# Shaping a minibinder to the surface of vasohibin 1

The surface covered by this 87-residue helical minibinder is made mostly of loops of vasohibin 1, with a few helical residues, and it mixes hydrophobic side chains, charges and exposed backbone.

Target: PQIPIPSVPTFQPSTPVPERLEAVQRYIRELQYNHTGTQFFEIKKSRPLTGLMDLAKEMTKEALPIKCLEAVILGIYLTNSMTTLERFPISFKTYFSGNYFRHIVLGVNFGGRYGALGMSRREDLMYKAPAFRTLSELVLDYEAAYSRCWHVLKKVKLGQCVSHDPHSVEQIEWKHSVLDVERLGREDFRKELERHARDMRLKIGKGTGPPSPTKDRKKDVSSPQRNQSSPHRRNSRGERRPSGEKKPSEPKAMPDLNGYQIRV

Starting binder: MIFVFRFGRGDKLSRSDIRAIARYLNRFARIIEKGGDYSSDDLEALRDMYRFISSLLKNSGDKLSDEQFYFLQDYLSYIKEILRENQ

In silico complex, binder last:
Amino acid sequence: PQIPIPSVPTFQPSTPVPERLEAVQRYIRELQYNHTGTQFFEIKKSRPLTGLMDLAKEMTKEALPIKCLEAVILGIYLTNSMTTLERFPISFKTYFSGNYFRHIVLGVNFGGRYGALGMSRREDLMYKAPAFRTLSELVLDYEAAYSRCWHVLKKVKLGQCVSHDPHSVEQIEWKHSVLDVERLGREDFRKELERHARDMRLKIGKGTGPPSPTKDRKKDVSSPQRNQSSPHRRNSRGERRPSGEKKPSEPKAMPDLNGYQIRV
Amino acid sequence: MIFVFRFGRGDKLSRSDIRAIARYLNRFARIIEKGGDYSSDDLEALRDMYRFISSLLKNSGDKLSDEQFYFLQDYLSYIKEILRENQ
């Protein structure tokens, strides 16, 4: 009667990064989405990265069901060795039927293309292959996914690139850009998104982040320089309560009602 | 119903049992979210859960705290009711 423990993916140096990302996402799915209305792991987002990475290692050993924030922490942990891949959190705040919902995914950039790792009840709100040419196109894809389930995207928060050093004492910057989607309007929303992308490129280029990826650099040769840093703003709507938490942090059963999650 | 079935470091249950309980309760929550119209696969999963939890209470009940024991008993009763209503 035992459910198998999912195997933590490991990679040969020759495995292309996109294939590694698919394997990481497959692992996250195998842990299963946590429908119970509570979390098995306590995550304090302000912890130093090294502490969050210790927690991620624990998650792989316990192999209990997870929600979206656990998946972001795991995604960082499982991609630390991929120095040619940049990882940055993307948080969404949405509105549906009288209530607000929060969700988070781990944005990635490989070779100038954007994608994401994540965990959600909805397939279109989690994994995205690194195929989007701009950060705006990635985020607008999530907005469209939210629209299909009648959520209105209210805010997007974008973090800075996360260090690849699993022992770093720095904290993750979760809110480098905080975009109020409705106040900005469509054009400014796109501009702010592209400004965030430029900010990330500038930080990497200034030597505060990892250097160019000499080991996995297959794609660097073909990558165009990102000279088109254009600030953008964003617009969207959202999905029902993905997870994370609903402020109350009470050990109450279900997040509030929204018909979508209250069914339980 | 809040999942307050916490697994402490001093639990006498094996980690394998803890994982199985957590996954079955997660499957139960997912099935119940439907609110009705359970498929035959859903009902069979509930029967599997009932058998597993019943066996756990019988064979390993002394490894559970009183709170854990009564919590799992309540789940058995709930599952049994659903199965009876959906014969």

All structures and binding effects here come from computation, and none is measured. Each step mutates the running best, which changes only when a variant outranks it.

## The first helix and the loop before it

Step 1 pairs Ile2→Arg in the binder's opening loop with Ile32→Val in helix 1, and computed binding stays about level. Neither isoleucine has a steady target contact, nor does the valine. The pose shifts, and Arg2 lies near the like-charged target Arg263 with no evident net cost.

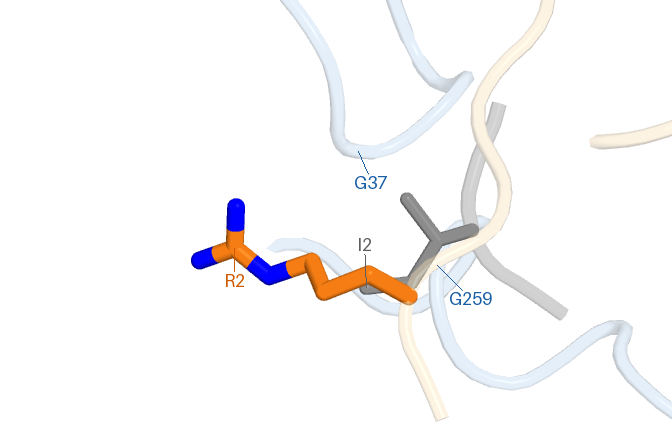
Ile2→Arg near target Gly37 and Gly259, with the old side chain gray, the new one orange and target residues blue. Only one of the repeated predictions is pictured each time, with dashes for its possible hydrogen bonds; the text follows the consensus of the predictions, so the two can differ.

Step 2, Ala22→Val with Asn26→His in helix 1, is predicted to impair binding severely. The binder's Ala22 rests against target Phe40, while Asn26 hydrogen-bonds to the backbone of target Tyr33 and His35 and nestles against Asn34, Thr36 and Pro65. The variant cannot be placed reliably. Both replacements are bulkier, so crowding at either site is plausible.

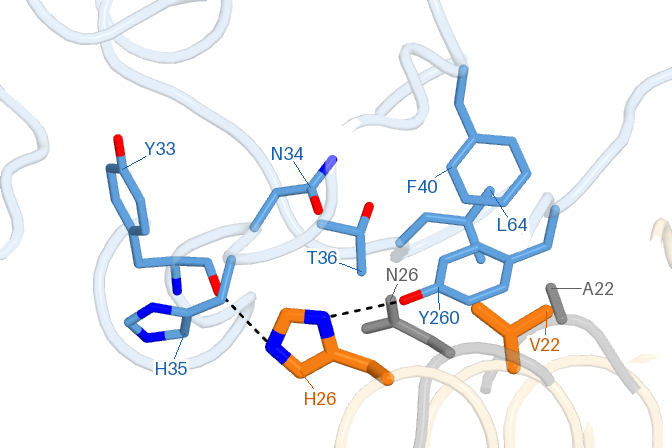
Ala22→Val and Asn26→His, with target residues including Tyr33, His35 and Phe40.

In step 3, Phe3→Met in the opening loop is predicted to be harmless. The phenylalanine only grazes target Thr38, and methionine makes no lasting contact in the shifted pose. The ring appears dispensable, though the starting design remains the running best.

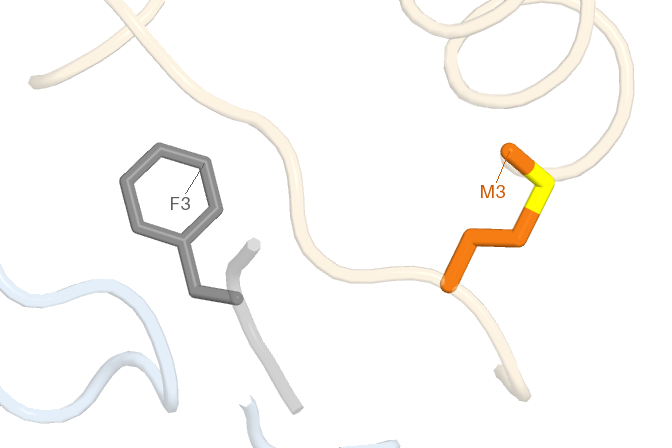
Phe3→Met, with no target residue close enough to draw.

Step 4 combines Arg15→Gln and Arg19→Ala in helix 1, and computed binding goes down sharply. The binder's Arg15 forms a salt bridge with target Glu62. Arg19 hydrogen-bonds to that residue's backbone and lies against target Ile5 and Leu64. Glutamine lacks the charge and alanine the reach, so either loss could explain why no dependable pose emerges.

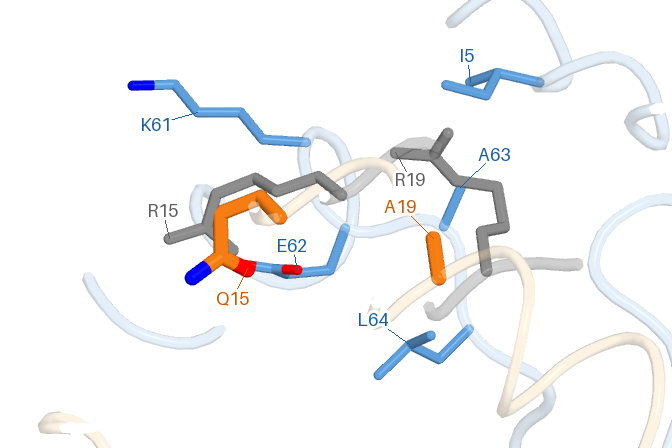
Arg15→Gln and Arg19→Ala, with target Ile5 and Lys61 through Leu64.

## Around the target's His35

Step 5 brings Arg30→Glu in helix 1 and Asp48→Glu in helix 2, and the variant ranks better. Binder position 30 leans on target His35 before and after, while position 48 has no steady contact in either form. As the pose shifts, the binder's Ala29 gains contact with target Thr36. The charge reversal may suit a region bearing target Arg121, but neither mutation is tested alone. Both enter the running best.

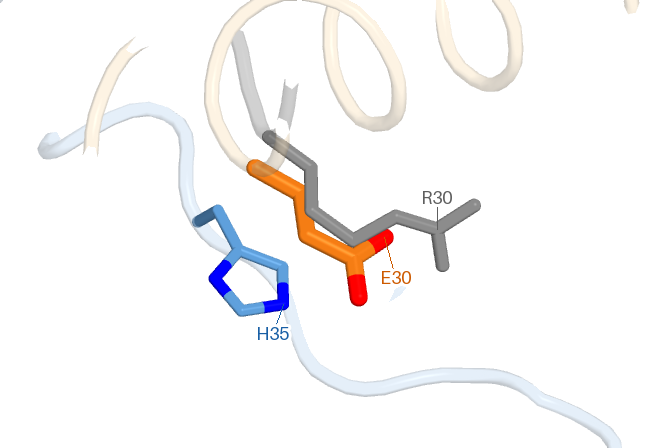
Arg30→Glu beside target His35.

With Arg15→Phe and Glu33→Ala in helix 1, step 6 ranks far worse. The binder's Glu33 touches and hydrogen-bonds to target His35, forms a salt bridge with Arg121 and shares a backbone hydrogen bond with Arg263. Alanine cannot supply the carboxylate, and phenylalanine cannot pair with target Glu62. The pose becomes uncertain, perhaps because charge pairing is lost at both ends of the helix.

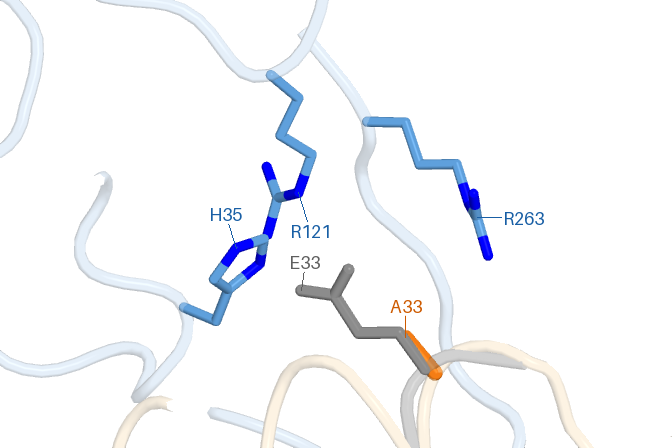
Glu33→Ala on the earlier pose, with target His35, Arg121 and Arg263.

Step 7 changes only Ala29→Lys in helix 1, which is expected to hurt greatly. The alanine's methyl group fits against target His35 and Thr36, whereas the lysine variant finds no convincing placement. A long, charged side chain probably cannot be accommodated where the helix runs so close to this loop.

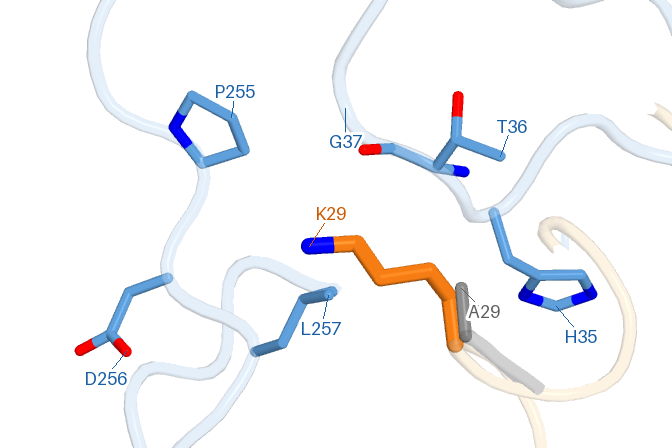
Ala29→Lys on the earlier pose, with target residues including His35, Thr36 and Gly37.

In step 8, Leu25→Asn and Glu33→Val, both in helix 1, are predicted to be very harmful. The leucine only brushes target Thr36, and valine cannot reproduce the glutamate's polar bonds to target His35 and Arg121. Again the pose is unresolved. Together with step 6 this suggests that the binder needs Glu33, although asparagine at position 25 might also destabilize the helix.

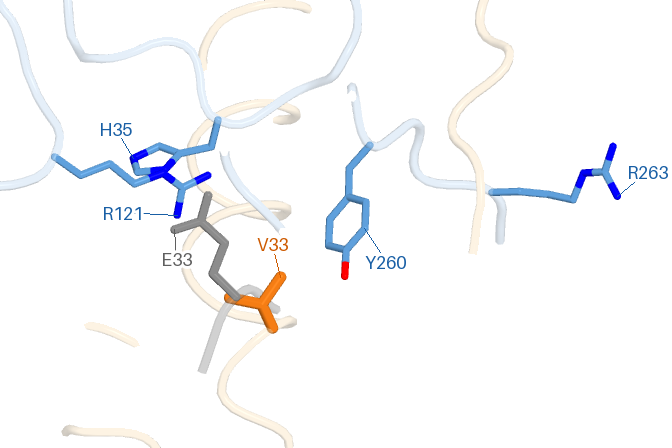
Glu33→Val, with target His35, Arg121, Tyr260 and Arg263.

## The target's N-terminal stretch

Step 9, Arg23→Ile in helix 1, is predicted to improve binding. The arginine lies against target Ile3 and Gln32 and hydrogen-bonds to the backbone of Ala63. Isoleucine keeps the Ile3 contact and meets target Pro65, nonpolar neighbors that plausibly favor a hydrocarbon side chain.

The pose shifts too. The binder's Arg19 trades its hydrogen bond to the target's Glu62 backbone for bonds to the backbone of Pro4 and Ala63, and settles against Ala63, while Ala29 leaves target Thr36. A neighbor can thus take over a backbone partner that a mutation frees. Ile23 is carried forward.

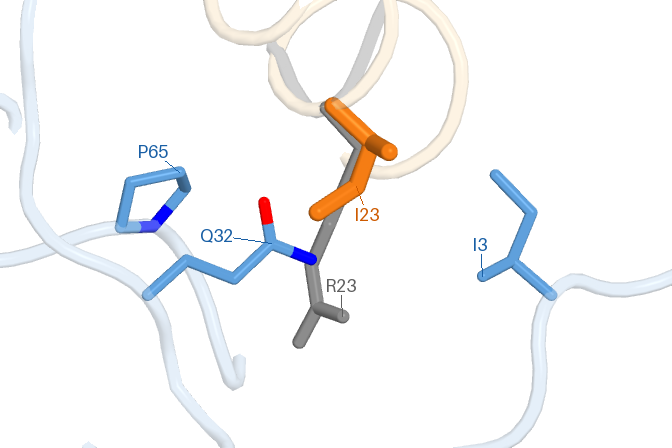
Arg23→Ile, with target Ile3, Gln32 and Pro65.

## The rim and the target's C-terminal region

Step 10 introduces Val4→Thr in the opening loop and Tyr78→Glu in helix 3, with little change in computed binding. The valine skims target Thr38 and the tyrosine rests on target Pro248. Neither replacement holds a contact in the shifted pose, so these interactions seem to contribute little. The running best stands.

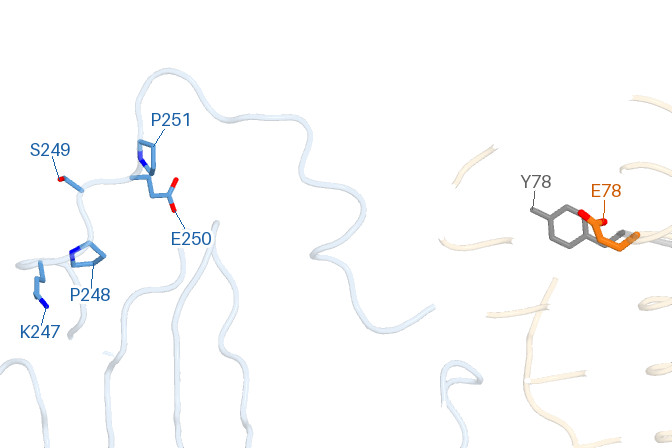
Tyr78→Glu near target Lys247 through Pro251.

Computed binding goes up in step 11, with Lys34→Arg in helix 1 and Phe71→Ser in helix 3. Lysine scarcely reaches target Tyr260, but arginine lies against it, as suits a flat guanidinium group beside an aromatic ring. Binder position 71 has no steady contact either way. The pose shifts, returning the binder's Ala29 to target Thr36 and parting Arg19 from target Leu64. Both mutations are kept, and their effects cannot be separated.

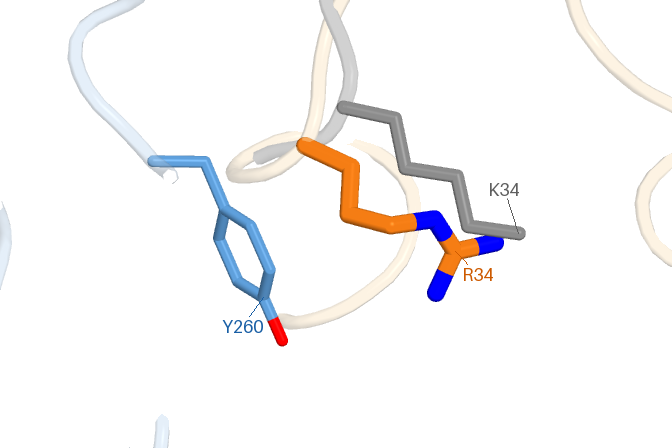
Lys34→Arg beside target Tyr260.

Step 12, Arg6→Asn in the opening loop, ranks about the same and is not kept. Neither side chain engages the target steadily. Elsewhere, the binder's Asn26 gains packing against target His35 while Ala29 loses target Thr36.

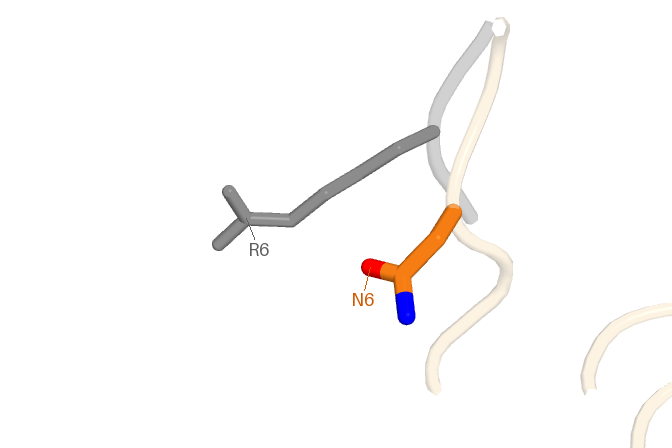
Arg6→Asn, with no target residue near enough to show.

## Around the target's Glu62 and Phe40

In step 13, Ile18→Arg in helix 1 is expected to help. Isoleucine makes only glancing contact with target Leu64, whereas arginine forms a salt bridge with target Glu62, which also pairs with the binder's Arg15 one turn away. The binder's Phe7 additionally comes against target Leu64. The added charge pairing is a likely source of the gain, and Arg18 joins the running best.

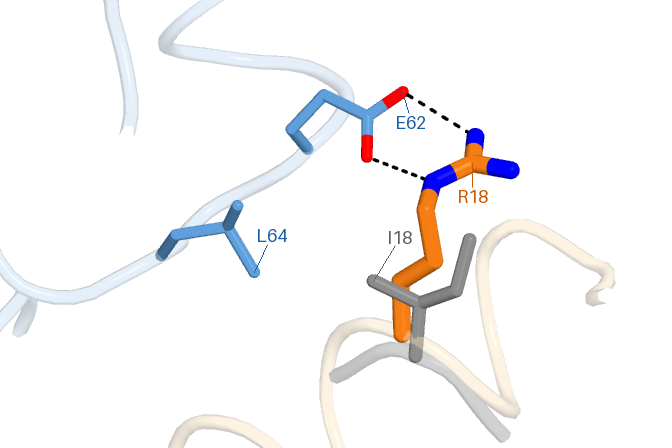
Ile18→Arg, with target Glu62 and Leu64.

Step 14, Arg18→Phe with Ala22→Asn in helix 1, ranks much worse. Phenylalanine gives up the salt bridge to target Glu62, asparagine puts a larger, polar group where alanine meets target Phe40, and no trustworthy pose results. Earlier designs dock with a nonpolar residue at position 18, so crowding at 22 is a reasonable suspect, consistent with step 2 but not isolated.

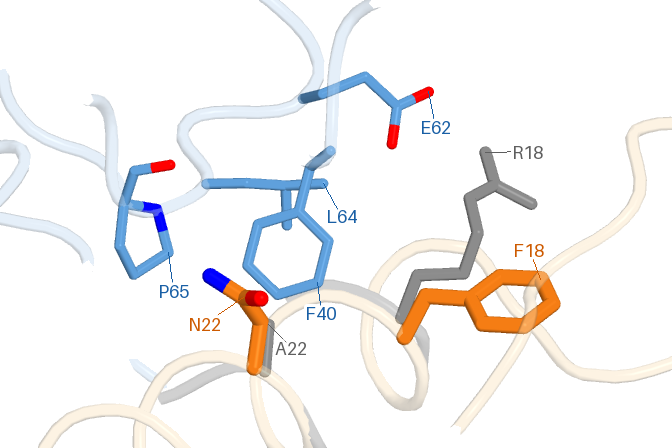
Arg18→Phe and Ala22→Asn on the earlier pose, with target Phe40, Glu62, Leu64 and Pro65.

## What the target wants

The best design overall comes from step 13 and carries Ile18→Arg, Arg23→Ile, Arg30→Glu, Lys34→Arg, Asp48→Glu and Phe71→Ser. It ranks far better than the start, with a confidently predicted interface.

Final binder: MIFVFRFGRGDKLSRSDRRAIAIYLNRFAEIIERGGDYSSDDLEALREMYRFISSLLKNSGDKLSDEQFYSLQDYLSYIKEILRENQ

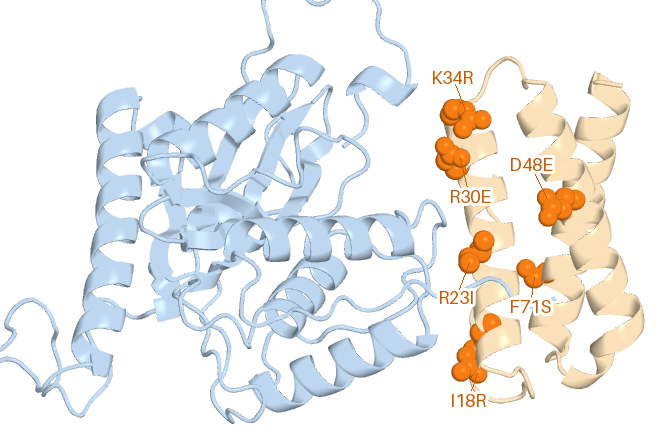
The final complex, with the target pale blue, the binder pale orange and side chains that differ from the start as orange spheres.

The predictions favor an interface carried by one face of binder helix 1. At one end, arginines at 15 and 18 pair with target Glu62, and Arg19 reaches the backbone of target Pro4 and Ala63. In the middle, Ile23 covers target Ile3, while Ala22 and the loop residue Phe7 meet target Phe40. Asn26 bonds to the backbone of target Tyr33 and His35. At the far end, Ala29 and Glu30 lie against target His35, and Glu33 links it with target Arg121. The binder's Arg34 is less certain, since its contact with target Tyr260 does not persist in the final model.

The predictions argue against lysine at binder position 29 and, from paired mutations only, against enlarging 22 or 26 or removing the charges at 15, 19 and 33. Binder positions 2, 3, 4, 6, 32 and 78 appear tolerant, with little to gain from the replacements tried.